Designing a minibinder against the signal recognition particle 19 kDa protein

The starting design is a 91-residue minibinder that rests its second and third helices against the signal recognition particle 19 kDa protein from Thermoprotei.

Target sequence: MSRDYKGKKIVIYPQYIDSSIPRSRGRRIPRNIAIPKPRIEEIIEAAEELGLNPKYEESAYPKHWWIKGRIVVDKVGSKLNTLKLIAQKIKDLRK

Starting design: DKMEIEELKRKVIELKKKVPYLKTQDDHMENLRALRNIAKRLVSAEEYKKLRKDFRIARRYLIGLERGGEERVEKLKENILKIIEEALAKQ

In silico complex, binder last:
């Protein structure tokens, strides 16, 4: 499906940090750290503010409008750590 | 730093010249990101906070979350460029 990035970058889908869904549907961080219904544009802005050089990649299935694209960012520590940082930055930007 | 300001002026000119040749969503997003980086370095934190709204709206149109956005993105970028160029002129 999607290209795995080696070592220095990670791929982020909005469901990874979405507090409104359970882990079985794709959330990868604790619910209390995640944020509800994050949007692609929020992930991009958060990554830019963190200096993580985000790049947006469109879905391979453009006629399936419900299948959204993804964001590739520089990794900070672990994949989990990077996801937590972005979720926290989105919380700050929403204030 | 006077050399930094001249570099930023050249970069703004370069970014403006590229606009008619931007074809992909990635090209448009990279162009917008470069403008954001310049704005963040040149304008006050207070003024940058106001520009964040314009950048957010432009990104939303570019990634297809709102329809009919090409004219709006152009107008938003014109406003952003105006503010950047005014800040460069004060250096």
């Amino acid at each position: 499906m999607s290209r795995d990035y080696k070592g220095k970058k990670i791929v982020i889908y909005p469901q990874y940090i979405d507090s409104s869904i359970p882990r079985s549907r794709g959330r990868r961080i604790p619910r209390n750290i995640a944020i509800p219904k994050p949007r692609i544009e929020e992930i991009i802005e958060a990554a830019e503010e963190l200096g993580l050089n985000p790049k947006y990649e469109e879905s391979a299935y453009p006629k399936h409008w419900w299948i959204k694209g993804r964001i590739v960012v520089d990794k900070v520590g672990s994949k989990l750590n990077t996801l937590k940082l972005i979720a926290q930055k989105i919380k700050d930007l929403r204030k | 730093d006077k050399m930094e300001i001249e570099e930023l002026k050249r970069k703004v000119i370069e970014l403006k010249k590229k606009v008619p040749y931007l074809k992909t969503q990635d090209d448009h997003m990279e162009n917008l990101r470069a403008l954001r980086n310049i704005a963040k370095r040149l304008v006050s934190a207070e003024e940058y906070k106001k520009l964040r709204k314009d950048f957010r709206i432009a990104r939303r149109y570019l990634i297809g979350l709102e329809r009919g956005g090409e004219e709006r993105v152009e107008k938003l970028k014109e406003n952003i460029l105006k503010i950047i160029e005014e800040a460069l002129a004060k250096q």

From binder helix 2, R33, R36 and K40 reach the target's acidic E48 and E49, while Q25, D26 and M29 meet target Y56, K55 and I44. Helix 3 sets Y48, R52, R59 and R60 along target E41, E45, E48 and E49, with binder I63 nestled against target I40, E41 and Y56.

All structures and binding changes here are computed, and none has been checked by experiment. Each mutant makes one swap in the working design, the best binder so far.

1. What does R36K, in helix 2, do to affinity for the target? Prediction: it reduces it. R36 lies against target E48 and forms a salt bridge with it, whereas the lysine mutant cannot be placed reliably. Lysine keeps the charge, so arginine's reach or its broad hydrogen-bonding tip may matter. R36 stays.

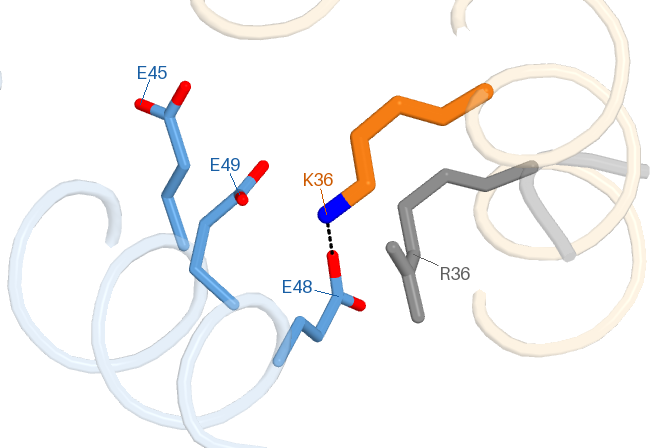
R36K, with the old side chain in gray, the new one in orange, and target E45, E48 and E49 in blue. Here and below, any dashes link polar atoms that lie close in one sampled model; only those that persist from model to model count as bonds in the text.

2. Would you expect R36I to destabilise the complex? Prediction: yes, it is likely destabilised. Short, branched and uncharged, isoleucine cannot reproduce the salt bridge to target E48. That is a plausible cause, though how this mutant sits is uncertain, and R36 is kept.

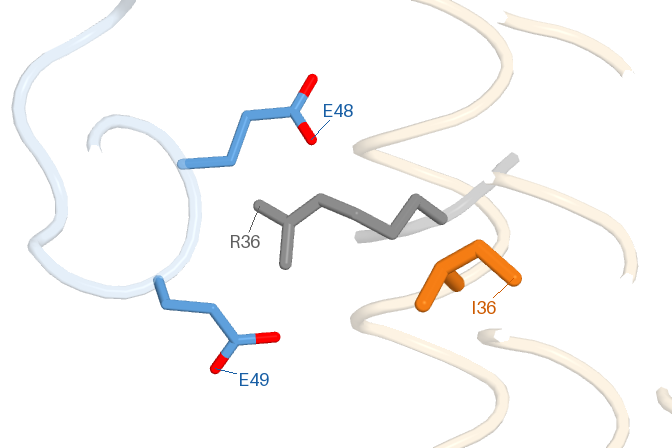
R36I beside target E48 and E49.

3. If D26V went into helix 2, would the complex be more or less stable? Prediction: about equally stable. D26 touches target K55 and pairs with its charge. Valine's contacts are unclear, but it cannot form a salt bridge, which suggests this pairing adds little. The working design keeps D26.

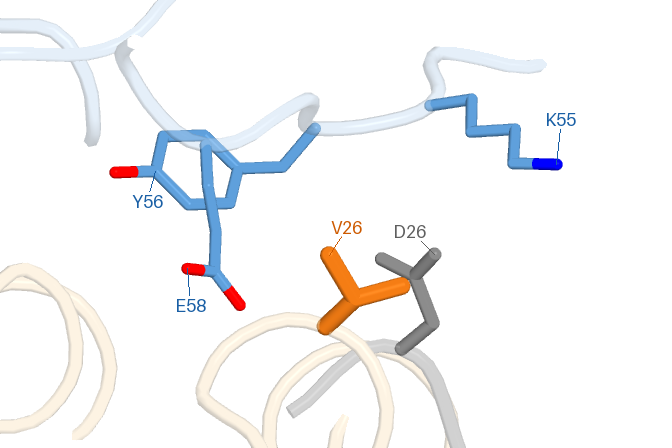
D26V with target K55, Y56 and E58.

4. Does R60Y, in helix 3, improve affinity? Prediction: no, affinity drops. R60 leans on target E41 in a salt bridge, but also sits near the like-charged target R39. The mutant has no dependable placement; perhaps losing the attraction costs more than relieving the repulsion gains. The swap is set aside.

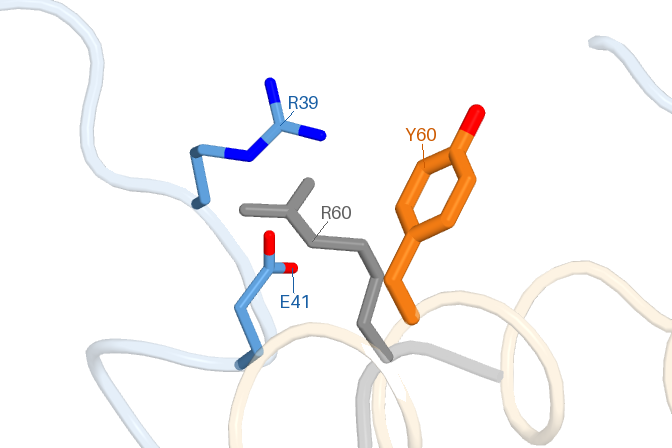
R60Y near target R39 and E41.

5. If you tried K40Y in helix 2, what would you anticipate for binding? Prediction: a decline. K40 forms a salt bridge with target E49, which a neutral aromatic ring cannot do. That loss may explain the result, although the tyrosine's position is unresolved. K40 remains.

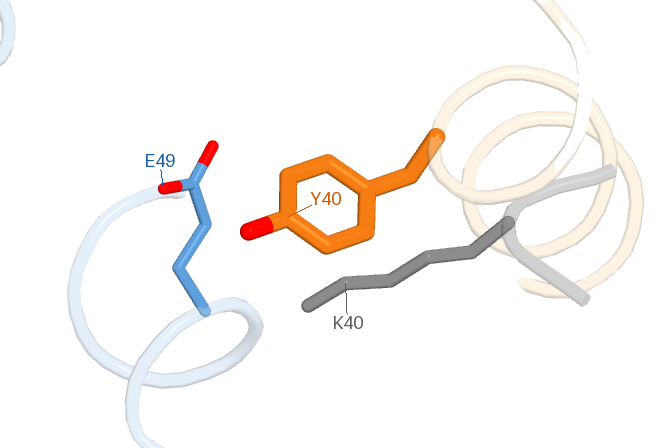
K40Y alongside target E49.

6. Does E66P, in helix 3, push affinity up or down? Prediction: up. Neither residue holds a lasting contact with the target, and binder R59 loses its salt bridge to target E45, so the contacts do not explain the gain. Proline restricts the backbone and may favor a useful local shape. E66P enters the working design.

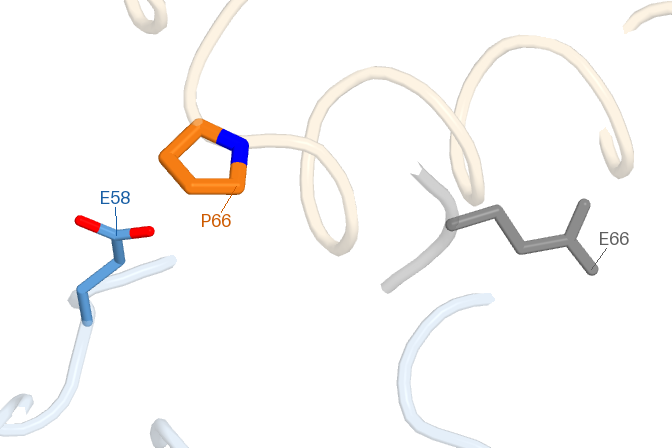
E66P with target E58, the two designs superimposed.

7. What does K40R do to affinity? Prediction: it reduces it sharply. Arginine could in principle preserve lysine's salt bridge to target E49, yet no convincing bound arrangement emerges. Positive charge alone seems insufficient here, and lysine's slimmer tip may fit better. K40 is retained.

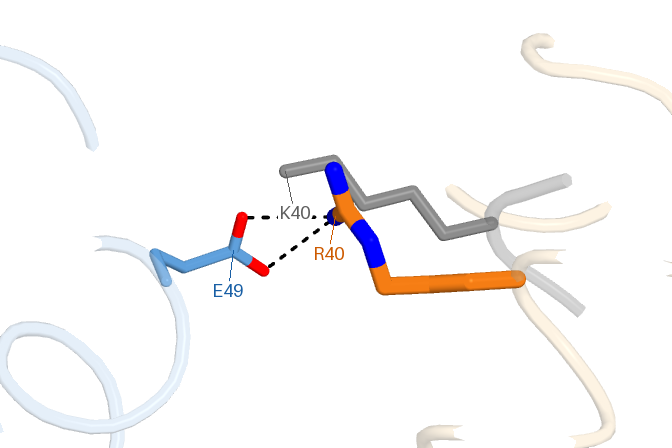
K40R next to target E49.

8. Would you expect R33L, in helix 2, to destabilise the complex? Prediction: yes, and probably severely. R33 presses against target E48 and P54, forming a salt bridge to the former and a hydrogen bond to the latter's backbone. The mutant's fit is uncertain, but leucine's side chain can supply neither polar interaction, a likely reason for the loss. R33 stays.

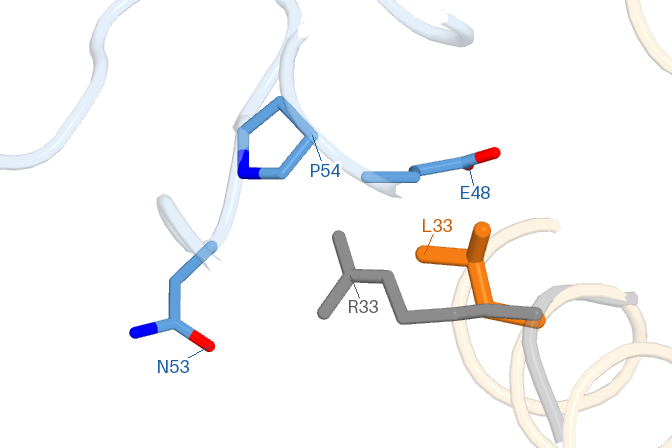
R33L among target E48, N53 and P54.

9. With R52V in helix 3, would the complex be more or less stable? Prediction: less stable. R52 forms a salt bridge with target E45, touches target L93 and hydrogen-bonds to that residue's backbone. Valine presumably lacks the reach and polarity for this job, though its own contacts cannot be assigned. R52 is kept.

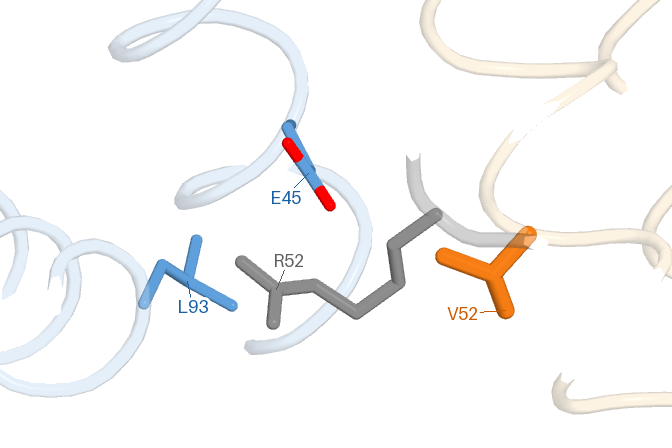
R52V with target E45 and L93.

10. Can you tell whether K40N improves affinity? Prediction: no, affinity drops steeply. Asparagine is polar, but short and neutral, so it cannot replace the salt bridge to target E49, and the mutant finds no clear seat. Together with tyrosine and arginine, this suggests that both lysine's charge and its shape matter. K40 remains.

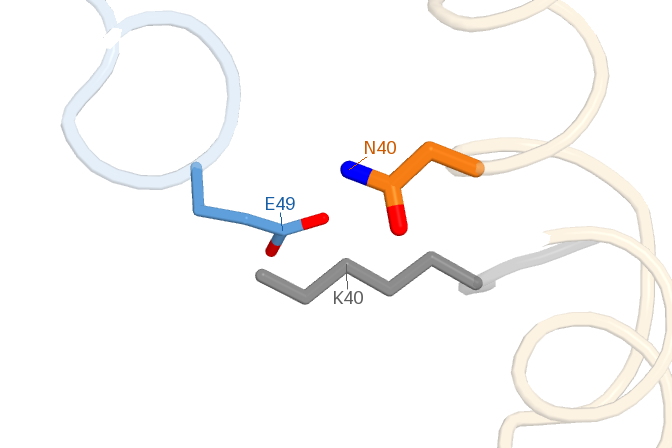
K40N beside target E49.

11. What outcome for binding would you anticipate from R60Q? Prediction: a decline. Glutamine can hydrogen-bond, but gives up the charge pairing with target E41, and its placement is doubtful. As with tyrosine, the inference is that R60 earns its place despite nearby target R39, and it is retained.

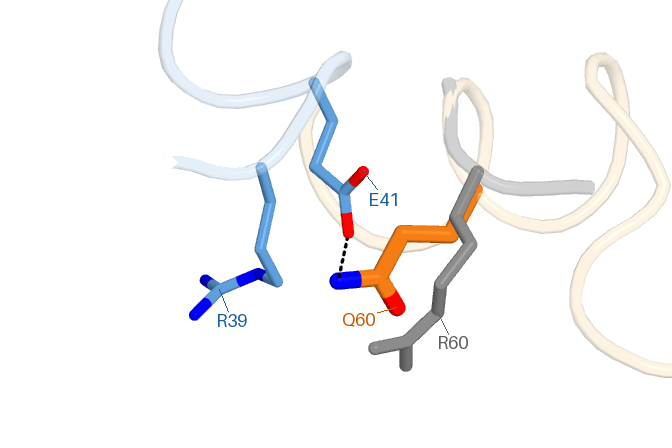
R60Q with target R39 and E41.

12. In your opinion, does R52N push affinity up or down? Prediction: far down. There is no trustworthy structure for this mutant, but neutral asparagine is probably too short to span target E45 and L93 as arginine does. Neither a small polar residue nor a small hydrophobic one stands in for R52, which stays.

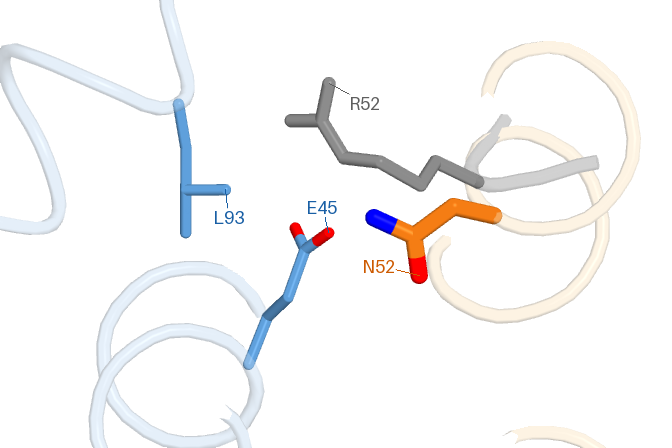
R52N with target E45 and L93, the two designs superimposed.

13. What does P66Y do to affinity for the target? Prediction: it reduces it. P66 has no persistent target contact at this stage, and the tyrosine mutant cannot be positioned with confidence, so contacts offer no explanation. A backbone effect of proline remains plausible, and P66 is kept.

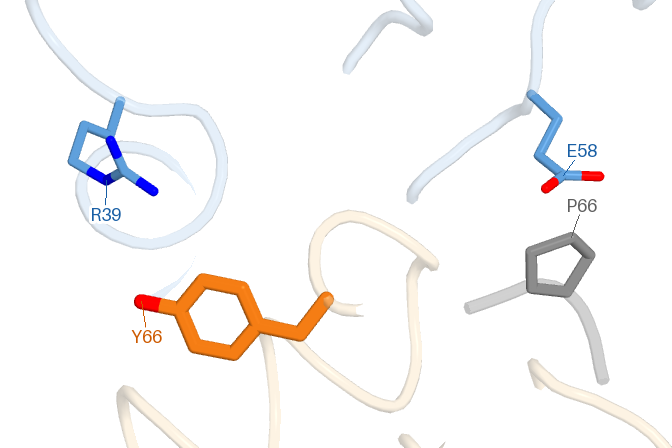
P66Y with target R39 and E58, the two designs superimposed.

14. Would you expect R59Y, in helix 3, to destabilise the complex? Prediction: no, it is likely stabilised greatly. R59 rests on target I44 and E45 and forms a salt bridge with target E48. Tyrosine gives up the bridge but keeps the packing, while binder R33 gains contact with target N53 and binder Y48 settles against target E49. The ring may cover the hydrophobic target I44 better and help seat the binder. R59Y joins E66P in the working design.

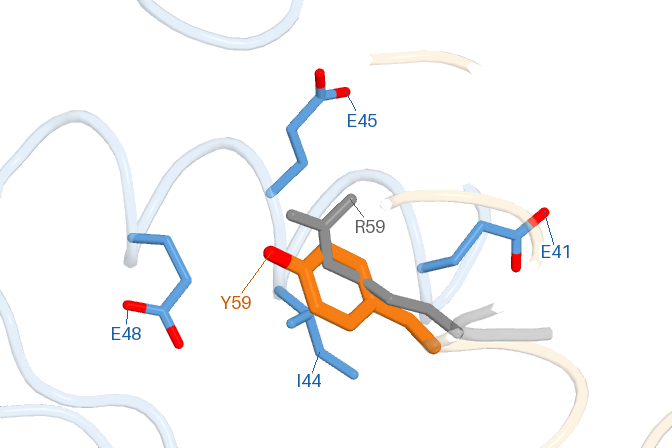
R59Y among target E41, I44, E45 and E48.

15. If G64S went into helix 3, would the complex be more or less stable? Prediction: more stable. Neither glycine nor serine consistently touches the target, but binder Y59 now also lies against target E41. The benefit seems indirect, perhaps because replacing flexible glycine steadies the helix. G64S is carried forward too.

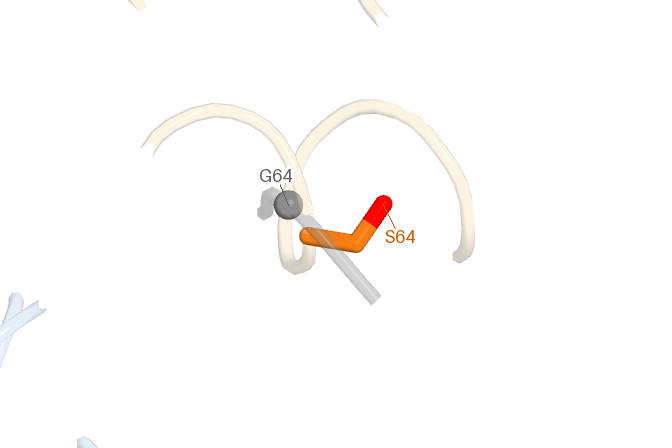
G64S, with no target residue close enough to be drawn.

16. Does Y48V, in helix 3, improve affinity? Prediction: no, affinity falls a long way. Binder Y48 both lies against target E49 and hydrogen-bonds to it. The mutant's binding geometry is uncertain, but valine has no hydroxyl and much less reach, which probably accounts for the drop. Y48 stays.

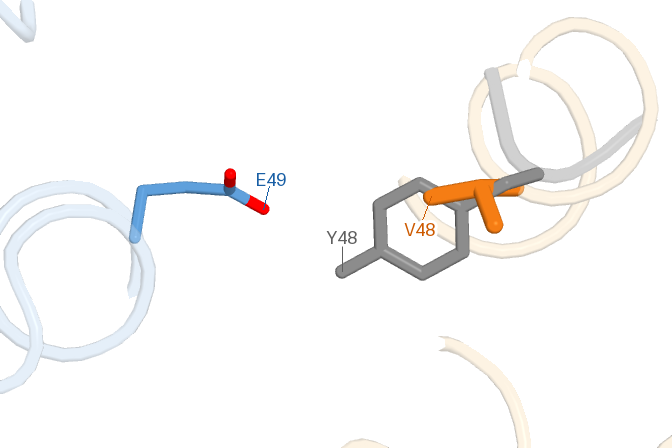
Y48V near target E49.

17. If you tried Y48L instead, what would you anticipate? Prediction: a large decline in binding. Leucine is bigger than valine, yet it keeps no regular contact with the target, so both the packing and the hydrogen bond to target E49 disappear. Hydrophobic bulk alone appears inadequate, and Y48 is retained.

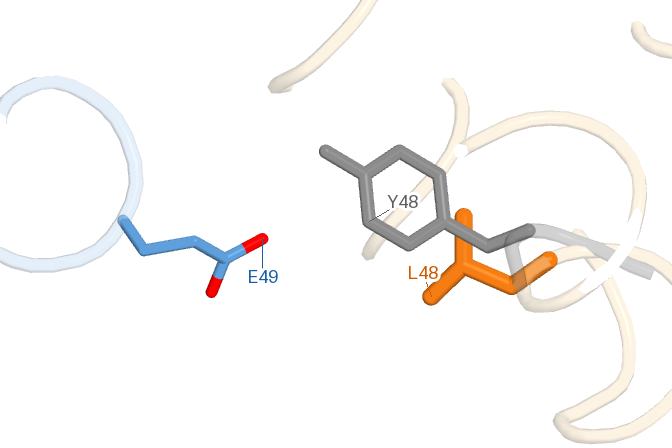
Y48L alongside target E49.

18. Does P66D push affinity up or down? Prediction: down. In the current working design, P66 sits against target P62, while aspartate makes no sustained target contact. Losing that packing may contribute, though proline also outranks glutamate and tyrosine before the contact appears, so its backbone shape may count as well. P66 remains.

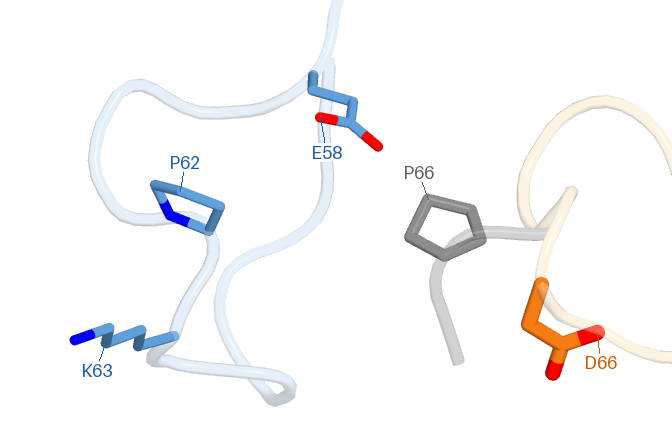
P66D with target E58, P62 and K63.

19. What does R36P do to affinity? Prediction: it reduces it greatly. R36 now touches target E48, hydrogen-bonds to its backbone and forms a salt bridge with target E49. Proline cannot make those polar links and may distort helix 2, although the mutant's structure is too uncertain to show this. R36 is kept.

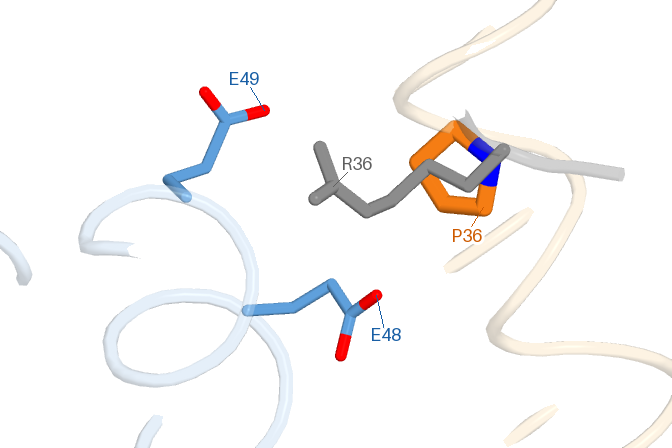
R36P beside target E48 and E49.

The best design overall carries E66P, R59Y and G64S. It is predicted to bind far better than the starting design, and its interface is modelled with confidence.

Final design: DKMEIEELKRKVIELKKKVPYLKTQDDHMENLRALRNIAKRLVSAEEYKKLRKDFRIAYRYLISLPRGGEERVEKLKENILKIIEEALAKQ

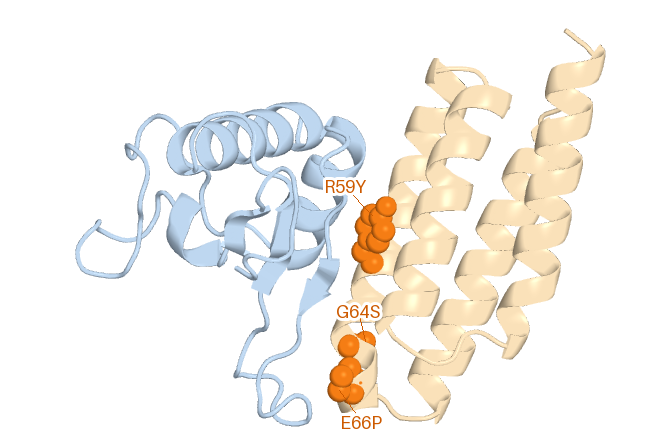
The whole final complex, with the target in pale blue, the binder in pale orange and the side chains that differ from the start as orange spheres.

What this target wants, according to the predictions, is long, positively charged side chains matched to its row of glutamates. They favor binder R33 against target E48 and the backbone of target P54, R36 against target E48 and E49, K40 against target E49, R52 against target E45 and L93, and R60 against target E41. Shape appears to count along with charge, since exchanging arginine and lysine is unfavorable at both binder positions 36 and 40.

The predictions also favor tyrosine at binder position 48, hydrogen-bonded to target E49, and at 59, covering target E41, I44 and E45. Binder S64 and P66 seem to help largely through the backbone. Binder Q25, M29, R56, L62, I63 and R67 make contacts too, but their preferences are untested.

The swaps to avoid, on this computed evidence, are those that shorten or neutralise the favored basic residues, put an aliphatic side chain in place of binder Y48, or remove binder P66. Proline's benefit is local, as it is strongly disfavored at binder position 36. Not every salt bridge needs protecting, however: binder D26 gives way to valine with little predicted change, and binder position 59 fares much better with a ring than with a charge.